Nanobody mutants against an HxlR family transcriptional regulator

The target was an HxlR family transcriptional regulator from Bacteroidota, possibly a single domain of the full protein. Its binding site combined helical residues (K28, W31, C32, H34, C35, E42, R45, K46, E96, A99, K100, E103 and R106) with loop residues (G36, I37, N38 and P48).

Target sequence: MYERKLPVETECGLHLFMEVLNGKWKIKLIWCIHCGINRPGELRRKIPKASRRLLDTQLTQLVEHGILSKTSFDQKPLKVEYKLTRLGESLIPVIESTAKWGEANRSILEPLFSPV

The starting binder, a 125-residue nanobody, reached this site with all three CDR loops.

Starting sequence: QVQLQESGGGLVQAGGSLRLSCAASGGTLSRYIMGWFRQAPGKEREFVAASSWSGDRTYYADSVRGRFTISRDNAKNTVYLEMNSLKPEDTAVYYCAADPGFLDDISDPADWDFWGQGTQVTVSS

Here is the predicted structure of the unmutated complex.
Amino acid sequence: MYERKLPVETECGLHLFMEVLNGKWKIKLIWCIHCGINRPGELRRKIPKASRRLLDTQLTQLVEHGILSKTSFDQKPLKVEYKLTRLGESLIPVIESTAKWGEANRSILEPLFSPV
Amino acid sequence: QVQLQESGGGLVQAGGSLRLSCAASGGTLSRYIMGWFRQAPGKEREFVAASSWSGDRTYYADSVRGRFTISRDNAKNTVYLEMNSLKPEDTAVYYCAADPGFLDDISDPADWDFWGQGTQVTVSS
């Protein structure tokens, strides 16, 4: 049997995409910020199932990967906002397509995640 | 940031009908679950109706089921509340609301992030 090892430079773009969005809440965070929910406290309220530490970690990773930018305002109380970068905005059509797929298949998918 | 503007409120006799409109600007309604709430004098804001972003799923408070219909026209960036068989107890300020779709409880006003200014509906006996 022959097995060919591919060079790293031949990895497909799907691997790059998965590395950027590797985290349970990253797509929801991007979507919320796109929709105008862009402060840490607001985001934590929208995703109460995630710990504060996990959300802060995933927001930081999204900033480090160039998907989000973070702005801190020098005022009382301290104001922090996240914003999509140009690269982050380019993900929105992709995320919209996944949402449309989920809605189109809701009758099949929803029972899989409801205990019976 | 999405901005919501209600219209269509007014004075109507009991048994009458009204259609409320909520126009959105600064955002596309297809991104949001849309809802209507109302607040009567001296009472807390209460859920009336909600629509999924496609309109395929609708939800109603028991007090309005069968009388009110929520609908949306995403091409016009507008959501509607058709109110029929109006009663004096329907008198309230009606608010349009929007959410990205991550609600724990659609009936809880605290879960909704974007609100219109409200429109007054008065039902006279």

All structures and outcomes here came from structure prediction, and none was measured in a laboratory. Residues are numbered sequentially along each chain, not by an antibody scheme, and belong to the binder unless marked as the target's. Each mutant was built on and compared with the current lead, initially the starting nanobody, and its changes were kept only where stated.

Mutant 1. Y32->G in CDR1 was paired with L103->I in CDR3. Y32 had packed on target C35 and hydrogen-bonded to its backbone, while L103 only grazed target K46. Computed binding went down sharply, and no reliable pose emerged. Loss of the ring against target C35 was the likelier cause, since glycine leaves nothing to pack and loosens a loop.

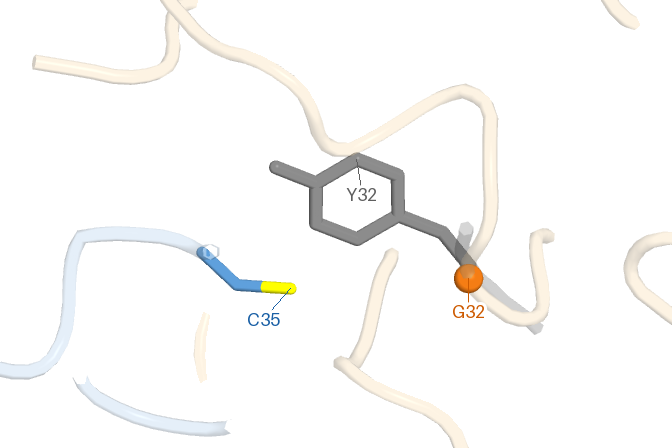
Y32->G beside target C35, with the old side chain gray, the new one orange and target residues blue. In every panel, a dashed line is a polar contact in that particular model; the text follows the consensus of the predictions, so the two can differ.

Mutant 2. D99->Y and D111->N replaced CDR3 aspartates that engaged target K46, D99 through a salt bridge and D111 through a backbone hydrogen bond. The pair was predicted to weaken binding. The pose was uncertain, but removing negative charge beside a lysine offered a plausible explanation.

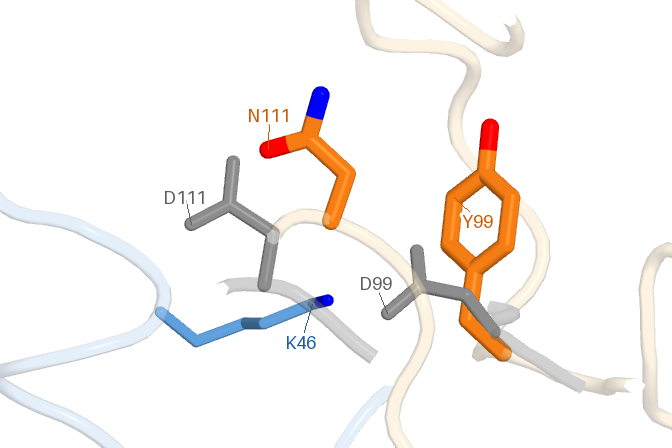
D99->Y and D111->N near target K46.

Mutant 3. R31->K in CDR1 came with D104->S in CDR3. R31 had rested on target W31 and H34, hydrogen-bonding to the latter, and D104 had brushed target P48. Predicted affinity increased, and this mutant became the current lead. K31 kept the arginine's contacts and added a salt bridge to target E96, while S104 stayed peripheral. The new charge pair may have helped, although neither change was tested alone.

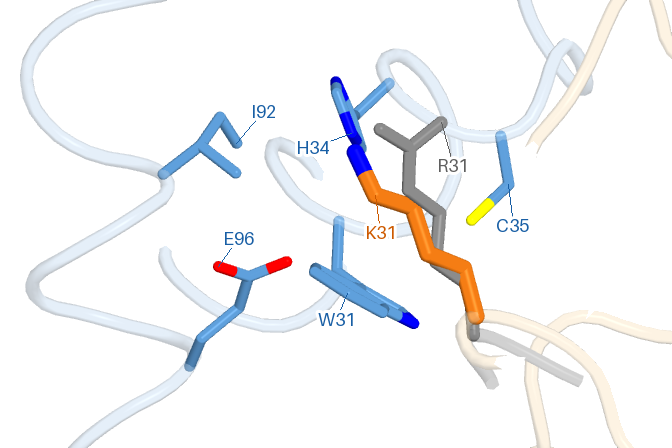
R31->K among target W31, H34, C35 and E96.

Mutant 4. D99->Y was combined with D113->E in CDR3. D99 had formed a salt bridge with target K46, and D113 had paired with target R45 and K46 while packing on target I37. The mutant was predicted to bind much worse and could not be placed with confidence. As in mutant 2, tyrosine removed the charge at 99, a possible shared cause; the longer glutamate may also have fitted poorly.

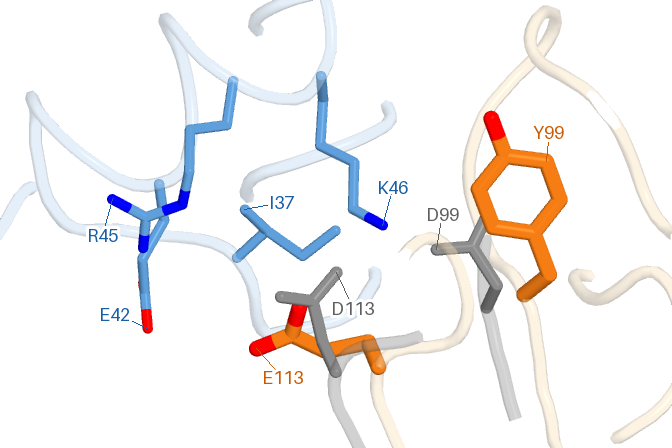
D99->Y and D113->E with target I37, E42, R45 and K46.

Mutant 5. The changes were K31->R, F102->Y and D111->W. K31 had contacted target W31, H34 and E96, F102 in CDR3 had packed on target K28, W31 and C32, and the D111 hydrogen bond had reached target K46. Predicted affinity decreased steeply, leaving no dependable pose. Arginine had been accommodated at 31 in the starting design, so the added hydroxyl at 102 or the bulk at 111 seemed more suspect.

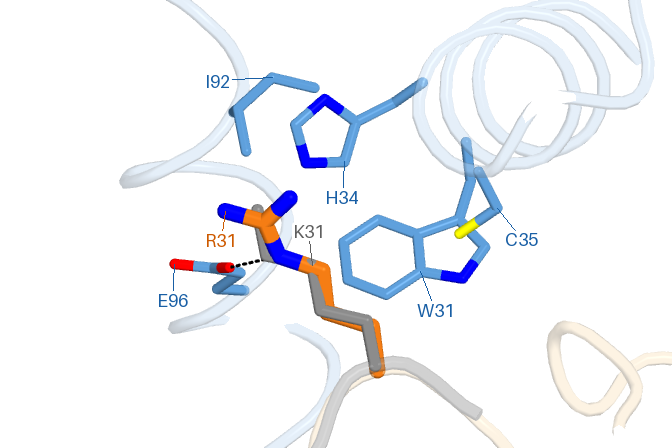
K31->R near target W31, H34, C35 and E96.

Mutant 6. Y32->N and F102->W altered the rings lying against target C35 and against target K28, W31 and C32, respectively. Together they were predicted to weaken binding greatly, and the complex was poorly defined. Asparagine may have covered too little of target C35, or tryptophan may have overfilled the space at 102.

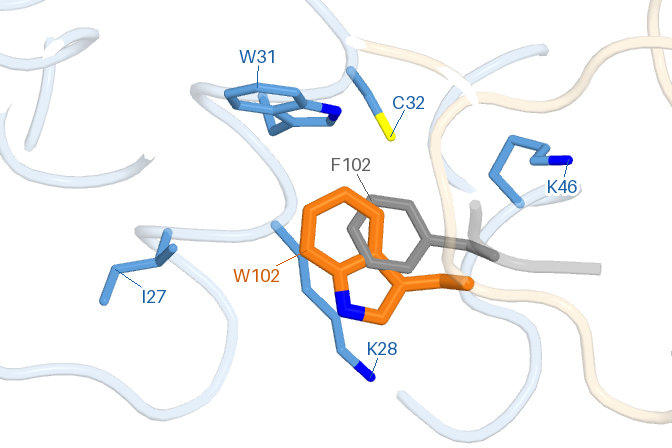
F102->W facing target K28, W31, C32 and K46.

Mutant 7. S54->I in CDR2 joined P100->S and D113->K in CDR3. S54 had no lasting contact, P100 had packed on target C35 and I37 with a backbone hydrogen bond to target W31, and D113 had paired with target R45 and K46. Computed binding went up, making this the current lead. I54 packed on target A99 and E103, while S100 kept the backbone bond and lay against target C32 and C35. K113 formed a salt bridge with target E42 and a hydrogen bond to the target G36 backbone. Elsewhere, K31 bonded to the backbone of target H34, W53 moved from target E103 onto W31, and F114 left target I37. Added packing and a new partner for the reversed charge could both have contributed.

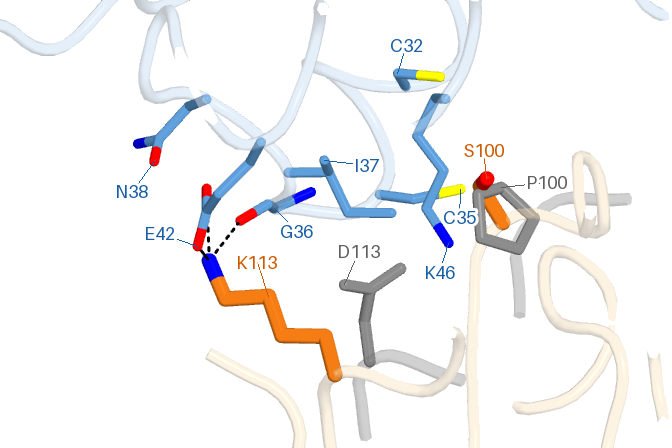
P100->S and D113->K with target C32, C35, G36, I37, E42 and K46.

Mutant 8. G55->R in CDR2 accompanied S100->K and S104->L. G55 had skimmed target E103 and S104 target R45 and P48, whereas S100 sat against target C32 and C35. Predicted affinity fell markedly, with no trustworthy pose. All three side chains grew, and crowding seemed most likely at the closely packed position 100.

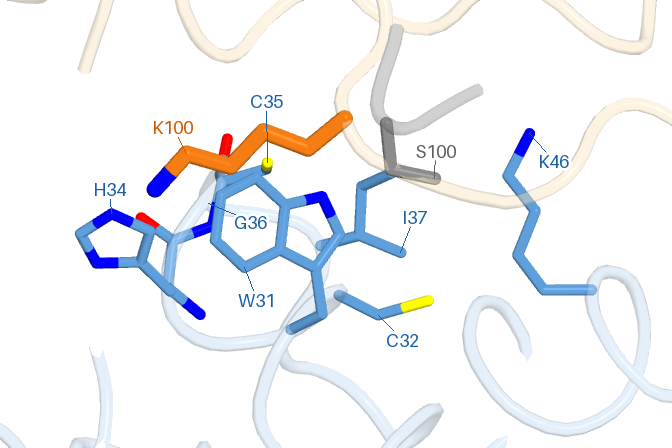
S100->K overlaid on the earlier pose, near target W31, C32, C35 and I37.

Mutant 9. K31->Y and K113->P replaced lysines that had contacted target W31, H34 and C35, and target G36 and E42, respectively. This mutant was predicted to bind worse. Y31 still packed on target W31 and H34 and hydrogen-bonded to target E96, while P113 touched only target I37. F114 gained packing on target C35 and I37, which apparently did not offset losing the salt bridge and the lysines' bonds to the target backbone.

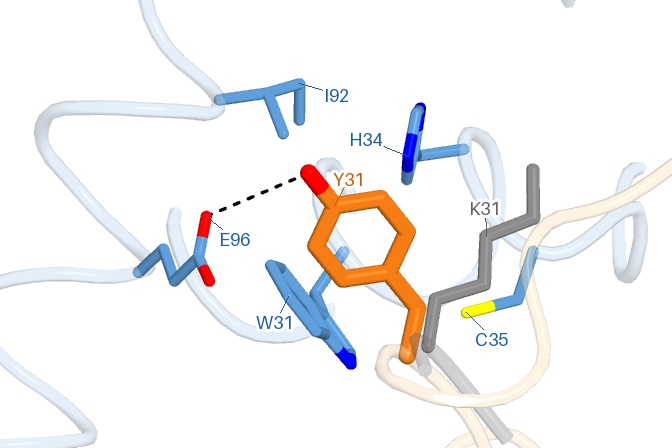
K31->Y beside target W31, H34, C35 and E96.

Mutant 10. S100->R was made with K113->D. S100 had nestled against target C32 and C35, and K113 had paired with target E42. Computed binding dropped substantially, and the pose was unresolved. Aspartate had served at 113 in earlier leads, which pointed toward the bulky arginine at 100, though losing the E42 pairing may also have mattered.

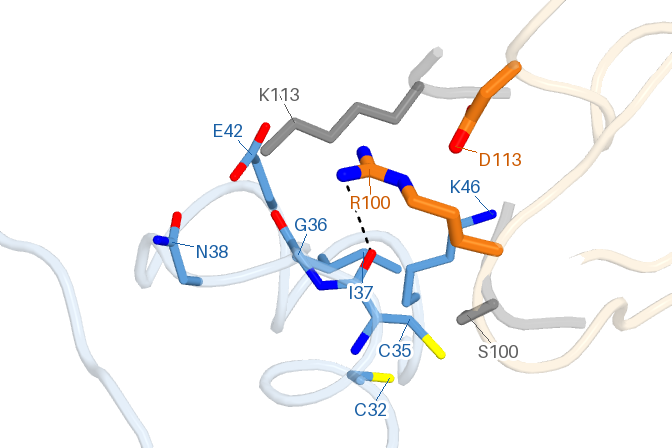
S100->R and K113->D among target C32, C35, G36, E42 and K46.

Mutant 11. Y32->R and L103->F changed a residue packed on and hydrogen-bonded to target C35 and one at the fringe of target K46. They were predicted to weaken binding severely. Both new residues nevertheless kept the old contacts. K31 shifted toward target E96, losing target C35 and its bond to the target H34 backbone, and W53 lost target A99. These shifts did not readily explain so large a decline.

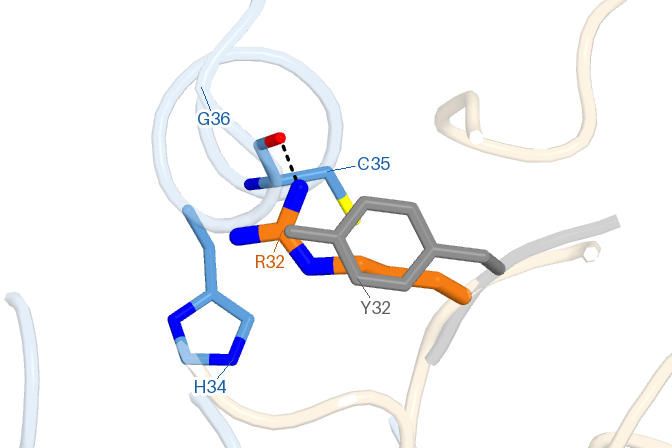
Y32->R next to target H34, C35 and G36.

Mutant 12. The changes were G55->Y, S104->G and F114->Y. G55 and S104 had made only glancing contacts, and F114 in CDR3 had packed on target G36. Predicted affinity decreased. Y55 packed on target E103, G104 had no stable contact, and Y114 traded its packing for a hydrogen bond to the target C35 backbone. K113 also stopped packing on target E42, so the new bond may have come at the cost of fit nearby.

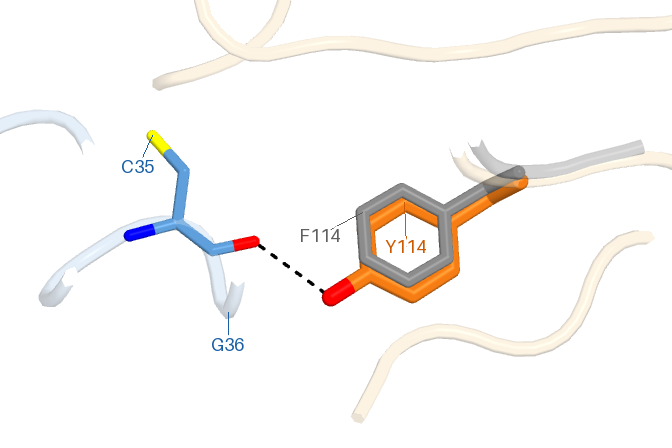
F114->Y beside target C35 and G36.

Mutant 13. G55->V, F102->P and K113->S were introduced together. G55 had lain just within reach of target E103, F102 had covered target K28, W31 and C32, and K113 had bonded to target G36 and E42. The mutant was predicted to bind far worse, with no convincing pose. Proline probably sacrificed packing and constrained CDR3, while serine could not supply the salt bridge.

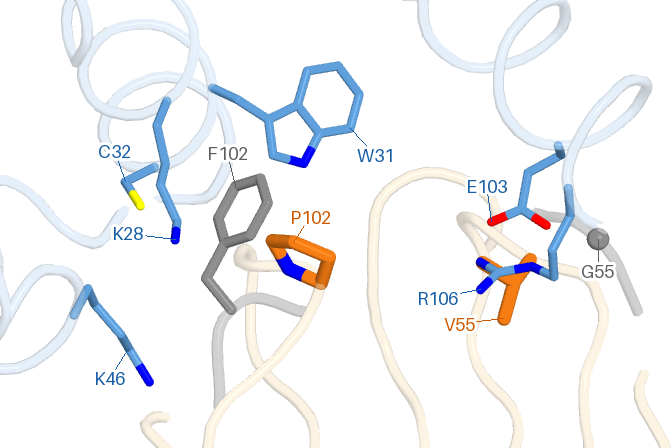
G55->V and F102->P overlaid on the earlier pose, with target K28, W31, C32 and E103.

Mutant 14. K31->L, S100->L and K113->L replaced residues hydrogen-bonded to target H34, W31 and G36, respectively. Computed binding went down a long way, and the binder's placement was uncertain. Leucine cannot make the lysines' polar side-chain interactions and may have been too large at 100.

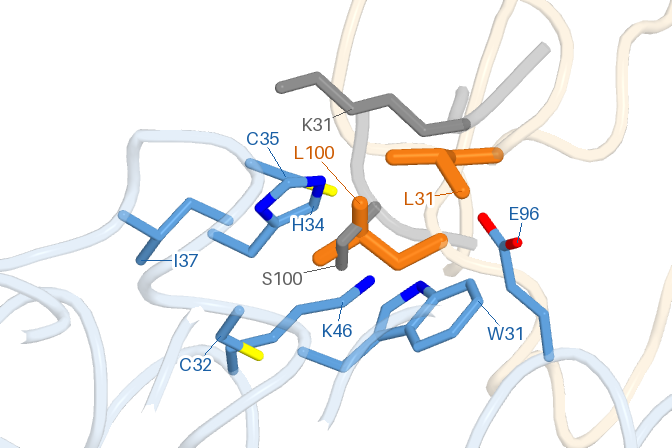
K31->L and S100->L near target W31, C32, H34, C35 and E96.

Mutant 15. I54->D and R57->D in CDR2 were combined with S100->I. I54 had packed on target A99 and E103, R57 on the like-charged target R106, and S100 on target C32 and C35. Predicted affinity decreased strongly, without a reliable pose. Any benefit of an acid near target R106 may have been outweighed by repulsion between D54 and target E103 or by crowding at 100.

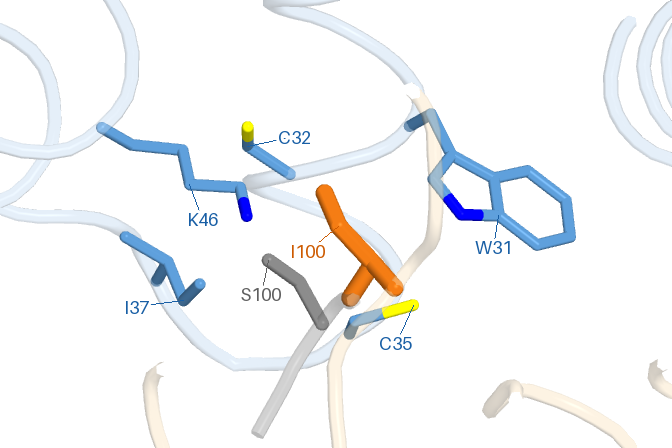
S100->I among target W31, C32, C35 and I37.

Mutant 16. D111->Q and F114->L altered the residue with a backbone hydrogen bond to target K46 and the ring on target G36. A large weakening of binding was predicted, and no pose was well supported. Backbone bonds need no particular side chain, so lost charge, an altered loop shape or poorer packing at 114 seemed likelier causes.

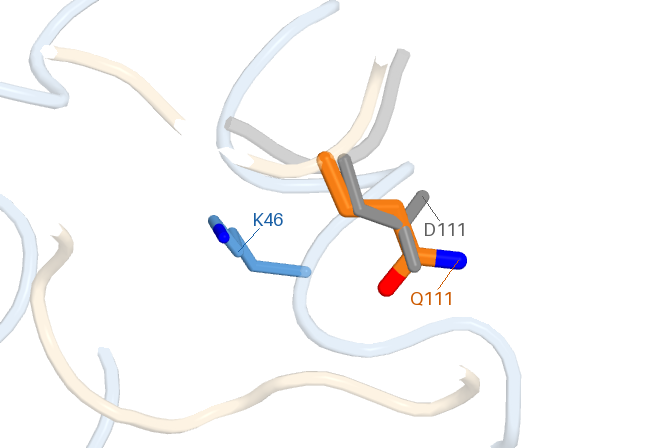
D111->Q near target K46.

Mutant 17. D56->G in CDR2 was paired with F102->I. D56 had no persistent target contact, and F102 had packed on target K28, W31 and C32. The changes were predicted to strengthen binding, and the mutant became the current lead. I102 retained those partners and added target K46, suggesting that a compact, branched side chain suited this surface. G56 made no steady contact but might have helped by relaxing CDR2 or removing a charge.

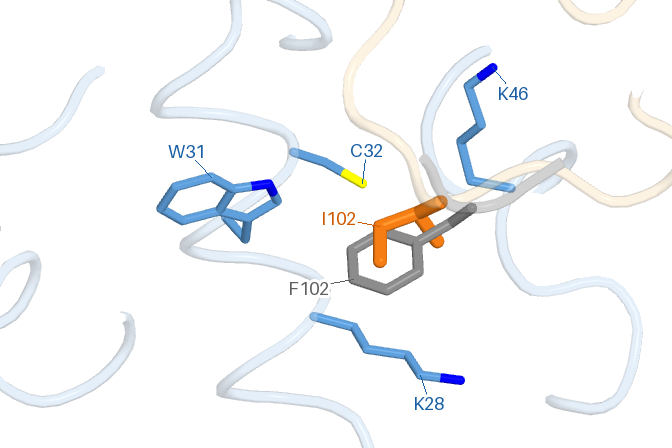
F102->I against target K28, W31, C32 and K46.

Mutant 18. The changes were R57->K, S100->K and L103->N. R57 had leaned on target R106, S100 had packed on target C32 and C35, and L103 had scarcely reached target K46. Computed binding went down heavily, and the pose was indeterminate. Lysine at 100 was again a likely contributor, as every mutant with a large residue there fared badly.

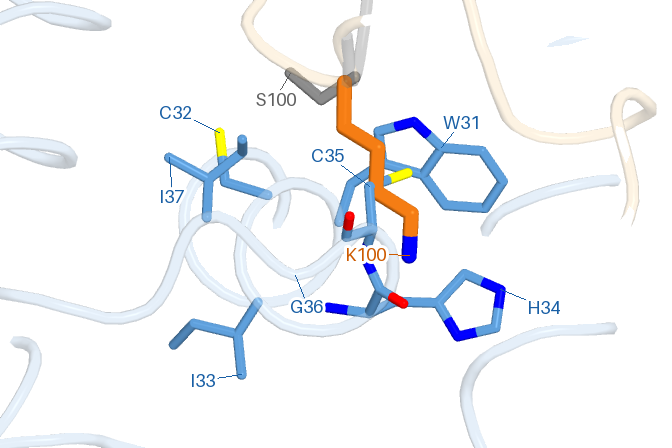
S100->K overlaid on the earlier pose, near target W31, C32, H34 and C35.

Mutant 17 was the best design overall. It had a confidently modelled interface and was predicted to bind far better than the starting nanobody. It carried R31->K, S54->I, D56->G, P100->S, F102->I, D104->S and D113->K.

Final sequence: QVQLQESGGGLVQAGGSLRLSCAASGGTLSKYIMGWFRQAPGKEREFVAASSWIGGRTYYADSVRGRFTISRDNAKNTVYLEMNSLKPEDTAVYYCAADSGILSDISDPADWKFWGQGTQVTVSS

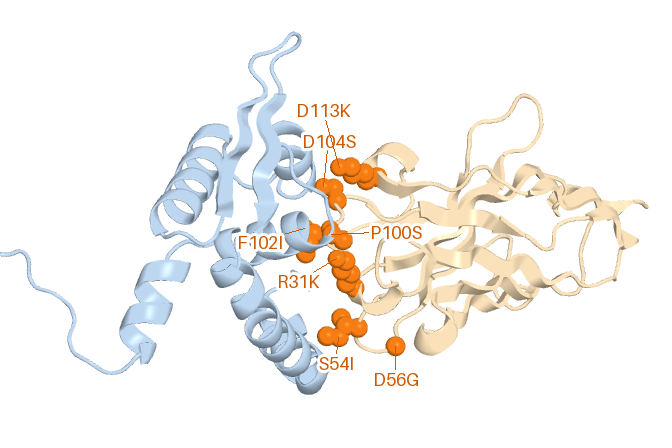
The final complex, with the target pale blue, the binder pale orange and side chains that differ from the start as orange spheres.

Because changes were always made in groups, the preferences of single positions remained inferences. The predictions favored close packing around target W31, C32 and C35, supplied by lysine at 31, tyrosine at 32, tryptophan at 53, a small residue at 100 and a hydrocarbon side chain such as isoleucine at 102. At the edges, they favored isoleucine at 54 against target A99, K100 and E103, and phenylalanine at 114 on target G36. The preferred polar arrangement placed aspartates at 99 and 111 by target K46, lysine at 113 by target E42 and G36, and serine at 104, which in the final model hydrogen-bonded to the target R45 backbone.

The predictions argued against large side chains at 100, tyrosine, tryptophan or proline at 102, and replacing Y32, F114 or the aspartates at 99 and 111. Bulk at 55 and uncharged residues at 113 also appeared only in mutants predicted to bind worse.